# Side-chain recognition between a minibinder and a DUF5675 protein

The target was a DUF5675 domain-containing protein. Its binding site combined strands and a neighbouring helix, presenting a hydrophobic patch bordered by polar groups.

Target sequence: MKITLKRKFYGKTYTIGDLLIDGNFFCNTIEDKVRSLPLACPNTSIGIACKCKGKVYAQTAIPAGIYKVTMEYSPKFKRRLPLLHNVPHFIGILIHSGTTEKDSAGCIIIGVNSVKGKVLNSRNTSDALNLLLEKEKNITIEII

Starting minibinder, 63 residues: MSEEELQQVREQYRIFRRHGFSPRQFLNFLKQAYPDRYREMLDEVGSEEGIAEFVRRFDEEEQ

Computed backbone of the complex, before any changes:
Amino acid sequence: MKITLKRKFYGKTYTIGDLLIDGNFFCNTIEDKVRSLPLACPNTSIGIACKCKGKVYAQTAIPAGIYKVTMEYSPKFKRRLPLLHNVPHFIGILIHSGTTEKDSAGCIIIGVNSVKGKVLNSRNTSDALNLLLEKEKNITIEII
Amino acid sequence: MSEEELQQVREQYRIFRRHGFSPRQFLNFLKQAYPDRYREMLDEVGSEEGIAEFVRRFDEEEQ
Repeated sequence: MKITLKRKFYGKTYTIGDLLIDGNFFCNTIEDKVRSLPLACPNTSIGIACKCKGKVYAQTAIPAGIYKVTMEYSPKFKRRLPLLHNVPHFIGILIHSGTTEKDSAGCIIIGVNSVKGKVLNSRNTSDALNLLLEKEKNITIEII
Repeated sequence: MSEEELQQVREQYRIFRRHGFSPRQFLNFLKQAYPDRYREMLDEVGSEEGIAEFVRRFDEEEQ
């Protein structure tokens, strides 16, 4: 299964996108602001917190690219959620429910972008995505 | 519903069907995540059973 996140609106504090599954529209996304980051991070490659100048803590979207995804238990959310692996500059990037970019530190929040700067019905959207993904063993996300 | 919104509903239905979910499971998703779209379909078609019949036509379009 290939998930595609197509970023379509680049705001001052948030980014809106469309989430596709195998080329078919599924839902909208909200992320933090997209910033210019180096292709690699010397710290997160060895499990240490990012110190790169271009990363603003809790206000930076993950780099564009292709990431492996697995369903993993999150103690914070008390449920299994999609985890992105080997994300430069970041550790622990999930796809999860929320309303605005302020609800995460670089994670991808899914829902319906029917209100400017927000996604709504996010928990219902997340539950549906997780139901689809639990059936899959090989998941990738491409962020473009 | 606009043409774009209807196309999105068709694509969402395709995802659910290709992953082994029934038209009813898809309609539950639509009702929960896209209630305005669901209501518009209900107003046009007249019943939940009618909506289920309407979306099954998308299966024919996949042929």

The binder's first helix lay along target Asn24, Phe25 and Phe26, while the following loop and second helix met the target helix carrying Asn124, Ala128 and Leu132. All structures and binding effects were computed from modelled interfaces, not measured. Each trial mutated the best design so far and was compared with it.

## Trial 1

The mutations p.Ile15Phe + p.His19Val greatly reduced predicted binding. Binder Ile15 had nestled among target Ile21, Asn24, Phe26 and Leu132, while binder His19 touched target Met1 and Leu132. The variant could not be placed reliably. A phenyl ring may have crowded the first site, or valine fallen short at the second.

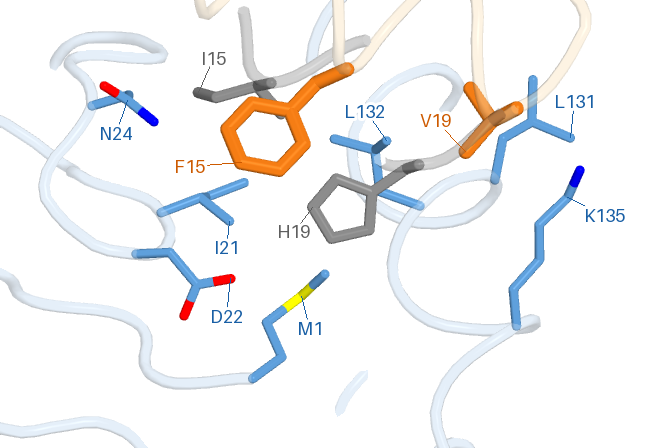
Mutations p.Ile15Phe + p.His19Val are shown near target Ile21 and Leu132, with old side chains gray, new ones orange and target residues blue. In every panel, a dashed line is a polar contact in that particular model; some don't hold up in repeat predictions, and the text doesn't count them.

## Trial 2

With p.Glu11Gln + p.His19Val, predicted affinity was far lower. Binder Glu11 had rested against target Asn24 and Phe25 and hydrogen-bonded to the latter's backbone. No dependable pose emerged. Two losses now shared valine at binder position 19, casting suspicion on it without isolating it.

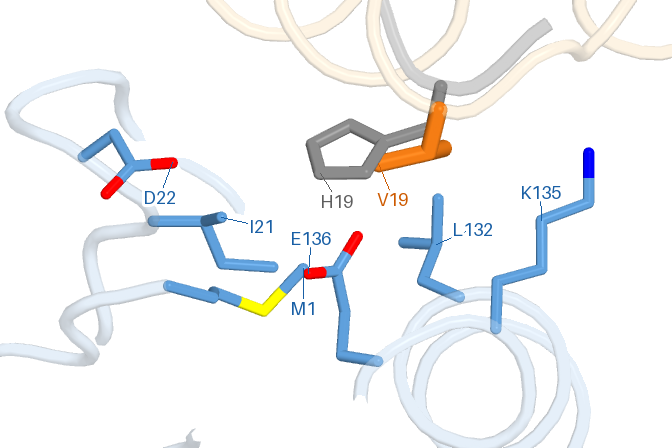
Mutation p.His19Val is overlaid on the earlier pose near target Met1 and Leu132.

## Trial 3

The pair p.Phe16Gly + p.Arg18Met brought a large predicted loss and an uncertain pose. Binder Phe16 had contacted target Phe26, whereas binder Arg18 only grazed target Asn24. Glycine removes the aromatic surface and also tends to destabilize helices, and either effect could have contributed.

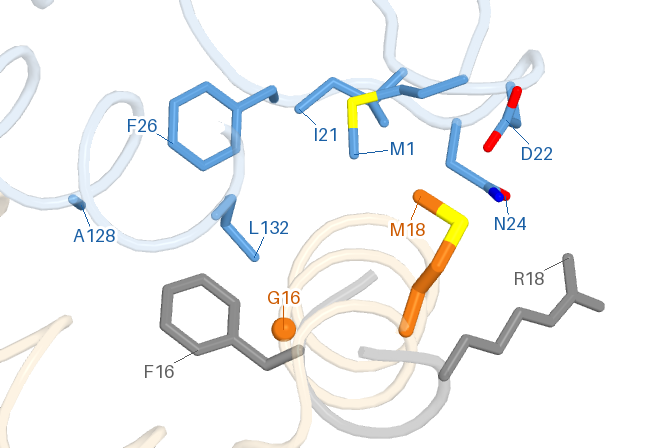
Mutations p.Phe16Gly + p.Arg18Met are overlaid on the earlier pose near target Asn24 and Phe26.

## Trial 4

After p.Gln12Glu + p.Arg14Gln + p.Gly20Ala, predicted binding was sharply reduced, with no convincing placement. Binder Gln12 had hydrogen-bonded to the backbone of target Phe26, and binder Arg14 to target Asn24. Glutamate lacks glutamine's hydrogen-bond donor, which may have mattered. Binder Gly20 had scarcely reached target Lys135, but alanine might have strained that binder loop.

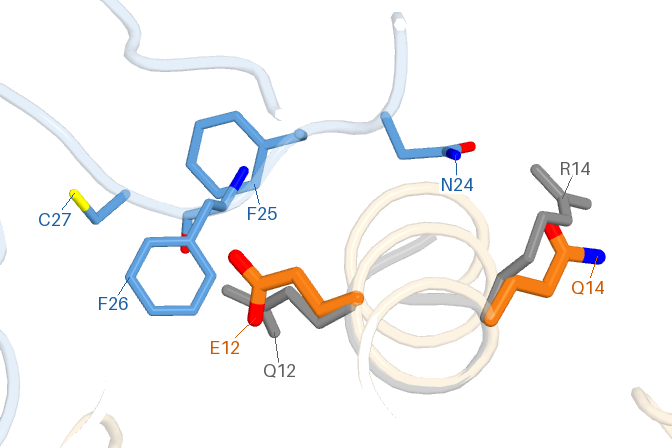
Mutations p.Gln12Glu + p.Arg14Gln are overlaid on the earlier pose near target Asn24 and Phe26.

## Trial 5

Combining p.Gln8Ile + p.Glu11Asp + p.Arg14Lys gave much lower predicted affinity. The original residues had together engaged target Asn24 and Phe25. The shorter aspartate perhaps could not reach the target backbone, although the modelled complex was too uncertain to confirm this.

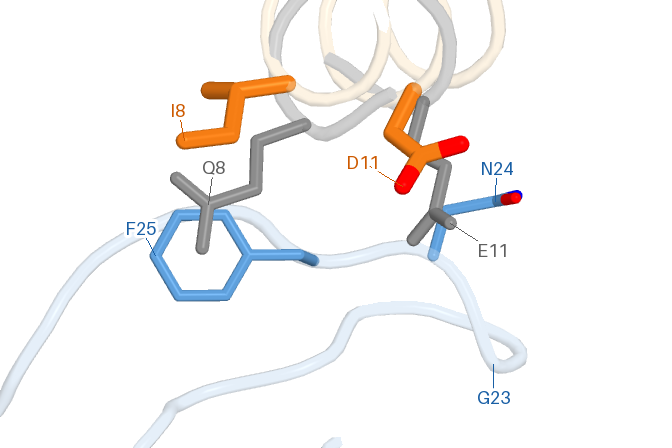
Mutations p.Gln8Ile + p.Glu11Asp appear beside target Asn24 and Phe25.

## Trial 6

The set p.Arg14His + p.Phe21Trp + p.Ala33Tyr produced a large predicted loss. Binder Tyr33 gained contacts with target Asn124, Asp127 and Ala128. However, binder His14 lacked arginine's hydrogen bond to target Asn24, and binder Trp21 kept target Leu131 while losing Leu132 and Lys135. Binder Phe29 also left target Phe26. The additions, including new hydrogen bonds elsewhere to target Asn24, apparently could not offset disturbed hydrophobic packing.

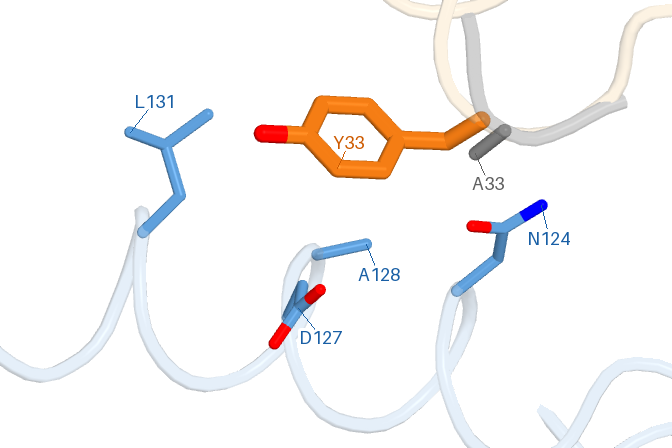
Mutation p.Ala33Tyr appears near target Asn124, Asp127 and Ala128, with the old binder laid onto the new pose.

## Trial 7

With p.His19Lys + p.Glu62Asp, predicted binding was improved, and both mutations were carried forward. Binder Lys19 kept histidine's contacts with target Met1 and Leu132. It gave up a backbone hydrogen bond to target Lys135 but gained one to the target Leu132 backbone and a salt bridge with target Glu136. Binder Phe16 also reached target Leu132, while binder Phe21 left target Lys135.

Lysine's hydrocarbon stem and charged tip plausibly suited this boundary between nonpolar and acidic surface. Binder position 62 made no steady target contact, but neither mutation was tested alone.

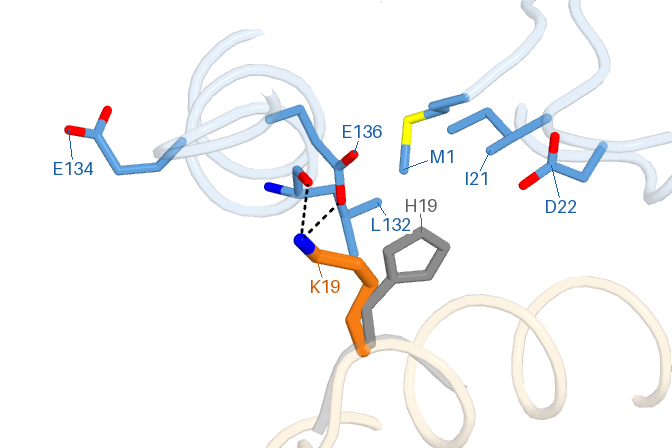
Mutation p.His19Lys is shown with target Met1, Leu132 and Glu136.

## Trial 8

The mutations p.Glu11Leu + p.Arg14Lys + p.Lys19Arg left predicted affinity far lower and the pose unresolved. All three replaced residues had formed hydrogen bonds with the target, which a leucine side chain cannot do. Conserving positive charge at binder positions 14 and 19 was insufficient in this combination.

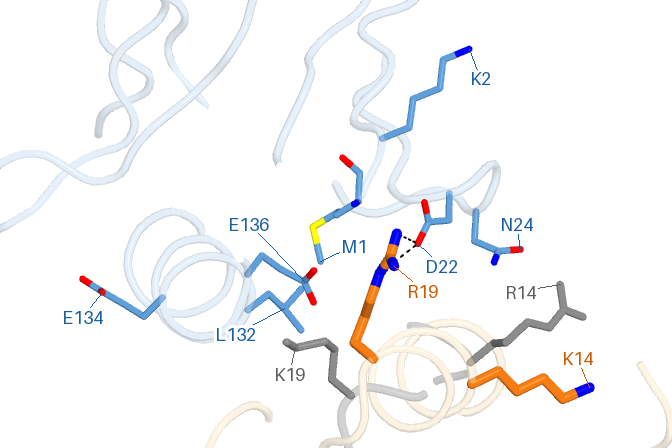
Mutations p.Arg14Lys + p.Lys19Arg appear near target Asn24 and Glu136.

## Trial 9

Introducing p.Gln32Tyr + p.Tyr34Trp strongly reduced predicted binding. In the best design so far, binder Gln32 met target Asn124, and binder Tyr34 touched target Val112 and hydrogen-bonded to the target Phe26 backbone. No reliable complex was obtained. Tryptophan's greater bulk and lack of a hydroxyl offered one possible explanation.

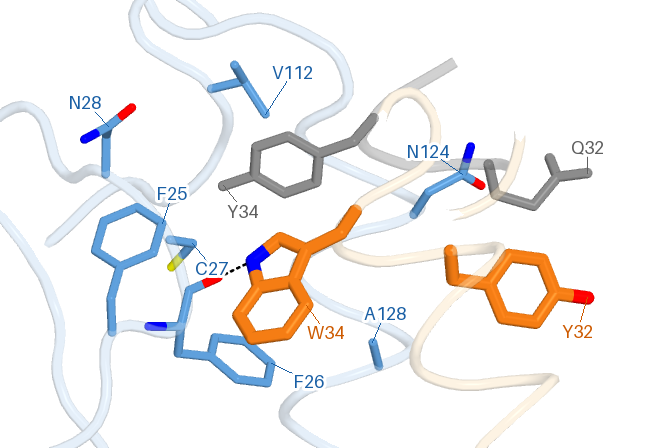
Mutations p.Gln32Tyr + p.Tyr34Trp are shown with target Phe26, Val112 and Asn124.

## Trial 10

For p.Ile15Tyr + p.Lys19Glu + p.Tyr34Leu, the predicted loss was large and the placement doubtful. Binder Glu19 may have repelled target Glu136, the former salt-bridge partner. Tyrosine could also have crowded the hydrophobic patch, and leucine lacked the hydroxyl of binder Tyr34.

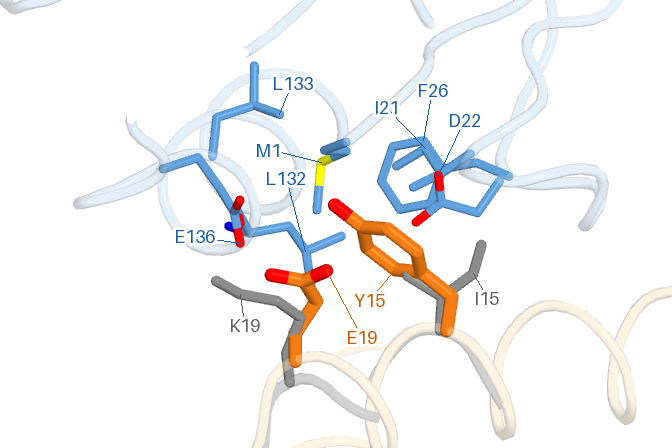
Mutations p.Ile15Tyr + p.Lys19Glu are overlaid on the earlier pose near target Phe26 and Glu136.

## Trial 11

The set p.Glu11Gln + p.Pro23Ala + p.Gln32Arg gave a predicted gain and became the best design so far. The contacts did not explain why. Binder Gln11 engaged target Asn24 and Phe25 as before, binder Arg32 still met target Asn124, and binder Ala23 had no lasting target contact. Altered charge or helix stability might have contributed. The tolerance of Gln11 here further implicated valine in trial 2.

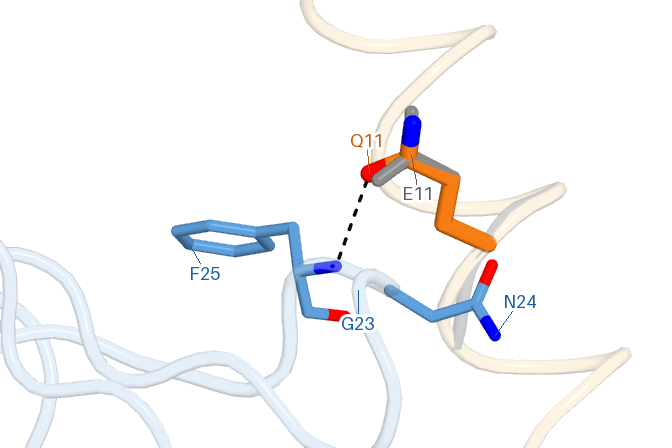
Mutation p.Glu11Gln appears beside target Asn24 and Phe25.

## Trial 12

After p.Glu40Ala + p.Met41Leu, predicted binding was essentially unchanged, and the pair was not kept. Both positions lay in the binder's third helix and made no persistent target contact before or after mutation.

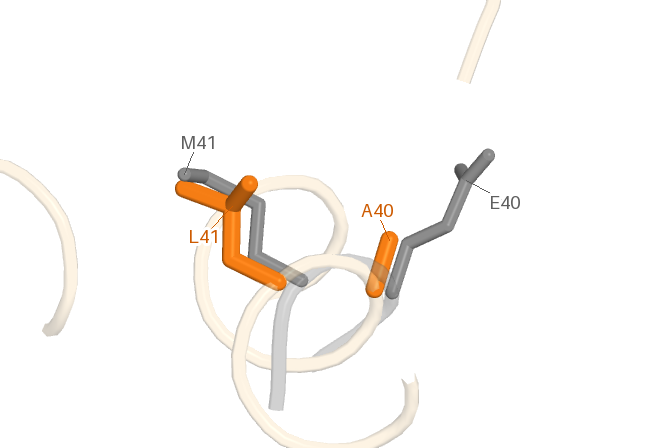
Mutations p.Glu40Ala + p.Met41Leu are shown with no target residue close enough to draw.

## Trial 13

With p.Ile15Tyr + p.Phe21Val, predicted affinity was much lower, and no trustworthy pose remained. Both original residues had touched target Leu132, with binder Phe21 also covering target Leu131. Enlarging one side chain while shrinking the other probably spoiled their fit to the patch.

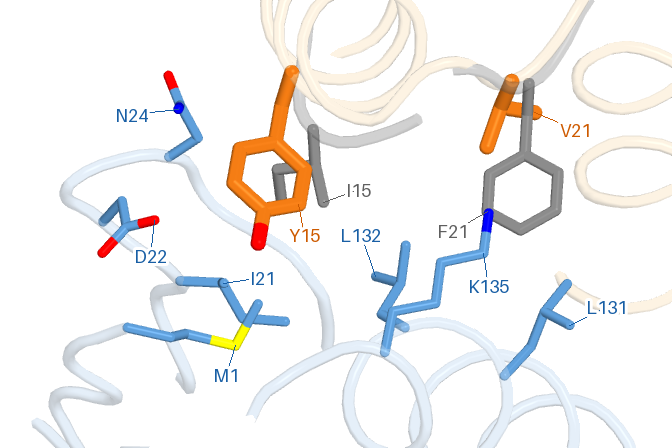
Mutations p.Ile15Tyr + p.Phe21Val appear near target Ile21, Leu131 and Leu132.

## Trial 14

The combination p.Phe16His + p.Lys19Asn + p.Phe29Leu greatly reduced predicted binding and left the arrangement undefined. Both binder phenylalanines had leaned against target Phe26. Their replacements offered less hydrophobic surface, and neutral asparagine could not preserve the salt bridge with target Glu136. Any of these changes might have contributed.

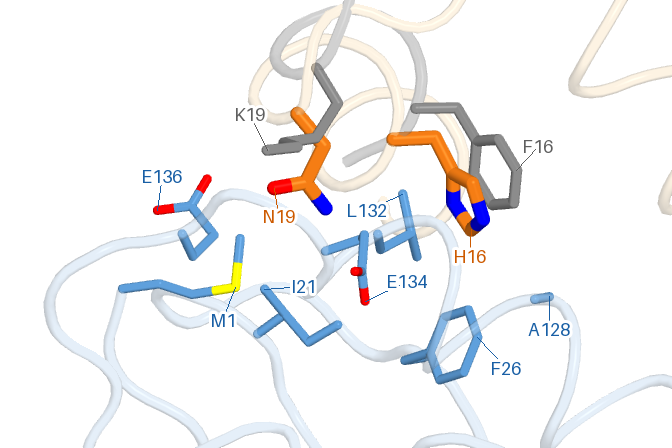
Mutations p.Phe16His + p.Lys19Asn are overlaid on the earlier pose near target Phe26 and Glu136.

## Trial 15

The pair p.Gln8Arg + p.Phe21Gly caused a large predicted loss. Binder Arg8 retained contact with target Phe25 and formed a salt bridge with target Asp18, but approached the like charge of target Lys8. Binder Gly21 lost the contacts with target Leu131 and Leu132. The disruption seemed to spread: binder Gln12 and Phe16 lost packing against target Phe26 and Leu132, respectively, and binder Lys19 lost its hydrogen bond to the target backbone.

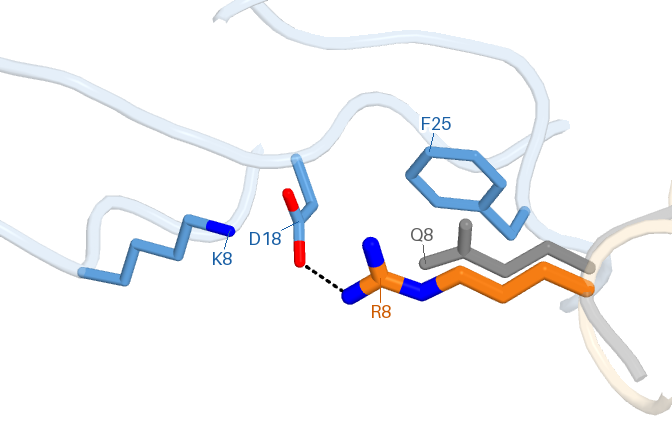
Mutation p.Gln8Arg is shown with target Lys8, Asp18 and Phe25.

## Trial 16

The mutations p.Glu40Ala + p.Asp43Ala left predicted affinity about the same and were not retained. Neither third-helix position engaged the target steadily in either design, suggesting that these negative charges mattered little to recognition.

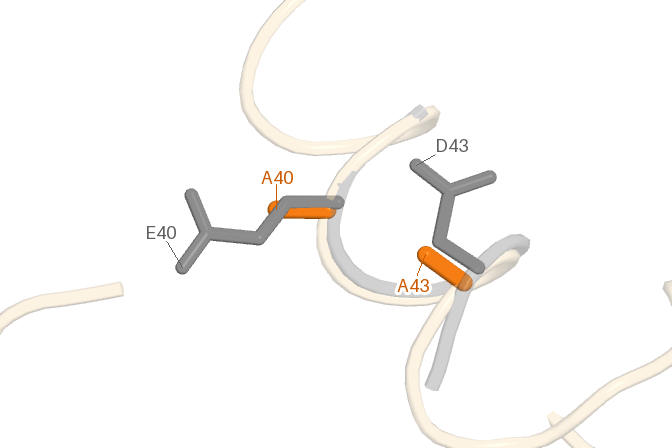
Mutations p.Glu40Ala + p.Asp43Ala appear with no target residue within drawing range.

## Trial 17

Following p.Gln12Tyr + p.Lys19Ala, predicted binding was severely reduced, and the binder adopted a different pose. Binder position 12 moved from target Phe25 and Phe26 to Leu131, and position 19 from target Met1, Leu132 and Glu136 to Asn124. The original polar contacts may have helped fix the helix's alignment.

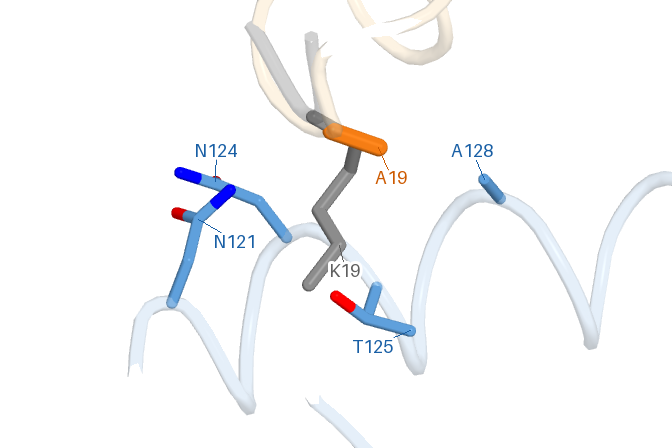
Mutation p.Lys19Ala appears near target Asn124, with the old binder laid onto the new pose.

## Trial 18

With p.Phe16Ser + p.Arg18Pro came a large predicted loss and no credible placement. Serine removed the ring that had spanned target Phe26 and Leu132. Binder Arg18 had only brushed target Asn24, but proline, lacking a backbone amide hydrogen, could have distorted the first helix.

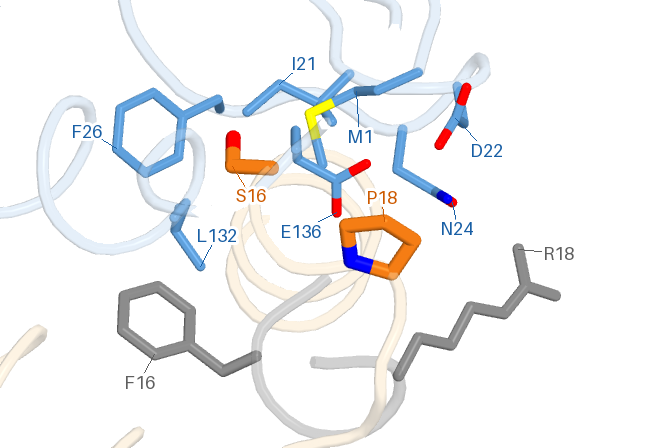
Mutations p.Phe16Ser + p.Arg18Pro are overlaid on the earlier pose near target Asn24, Phe26 and Leu132.

## Trial 19

For p.Arg32Asp + p.Ala33Ser, predicted binding was effectively unchanged, and neither mutation was kept. Binder Asp32 and Ser33 preserved the backbone hydrogen bonds to target Asn124 and Asn121, respectively, and serine added a hydrogen bond to target Thr125. Reliance on the binder's backbone may explain why even a charge reversal was tolerated.

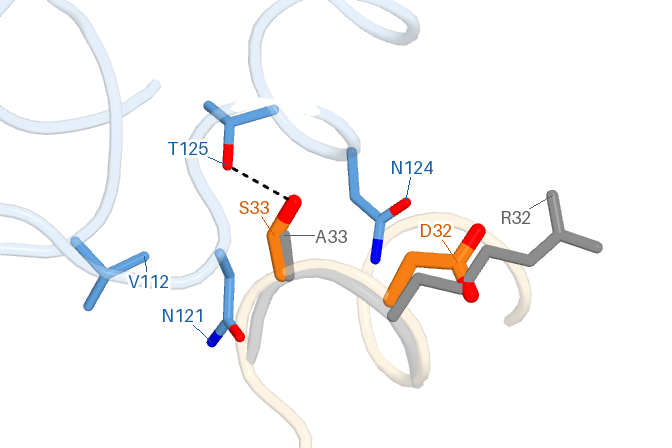
Mutations p.Arg32Asp + p.Ala33Ser are shown with target Asn121, Asn124 and Thr125.

## The resulting design

The best design overall came from trial 11 and carried p.Glu11Gln + p.His19Lys + p.Pro23Ala + p.Gln32Arg + p.Glu62Asp. Its predicted binding was greatly improved over the start, and its interface was modelled with confidence.

Final sequence: MSEEELQQVRQQYRIFRRKGFSARQFLNFLKRAYPDRYREMLDEVGSEEGIAEFVRRFDEEDQ

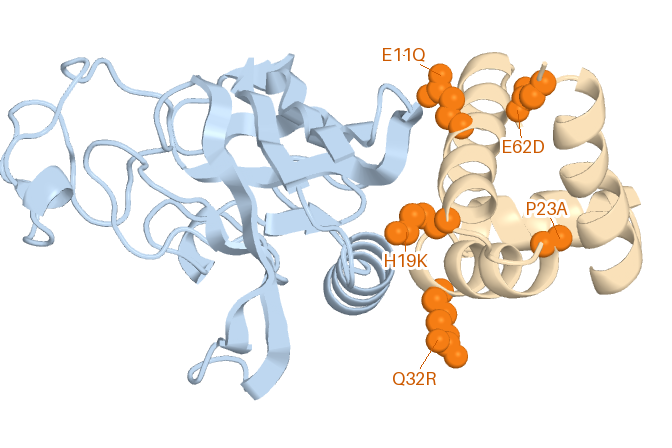
The final complex is shown with the target pale blue, the binder pale orange and side chains differing from the start as orange spheres.

## What the predictions favored

The predictions favored hydrophobic coverage of the patch around target Phe26 and Leu132, supplied by an aliphatic Ile15 and aromatic Phe16, Phe21 and Phe29 on the binder. Along the target strand, they favored hydrogen-bonding side chains at binder Gln11, Gln12, Arg14 and Tyr34, with binder Gln8 resting against target Phe25. At binder position 19 they favored lysine, which touched target Met1 and Leu132 while pairing with target Glu136. Binder positions 32 and 33 bonded through their backbone and accepted some variation, as did the tested third-helix positions away from the interface.

Because mutations came in groups, these individual preferences remained inferences. Changes to avoid, on the predictions, were aromatic rings at binder position 15, smaller or polar replacements for the interface phenylalanines, tryptophan at 21 or 34, loss of Gln12 or Lys19, and glycine or proline within the first helix. Extra contacts at the rim did not compensate when central packing was lost.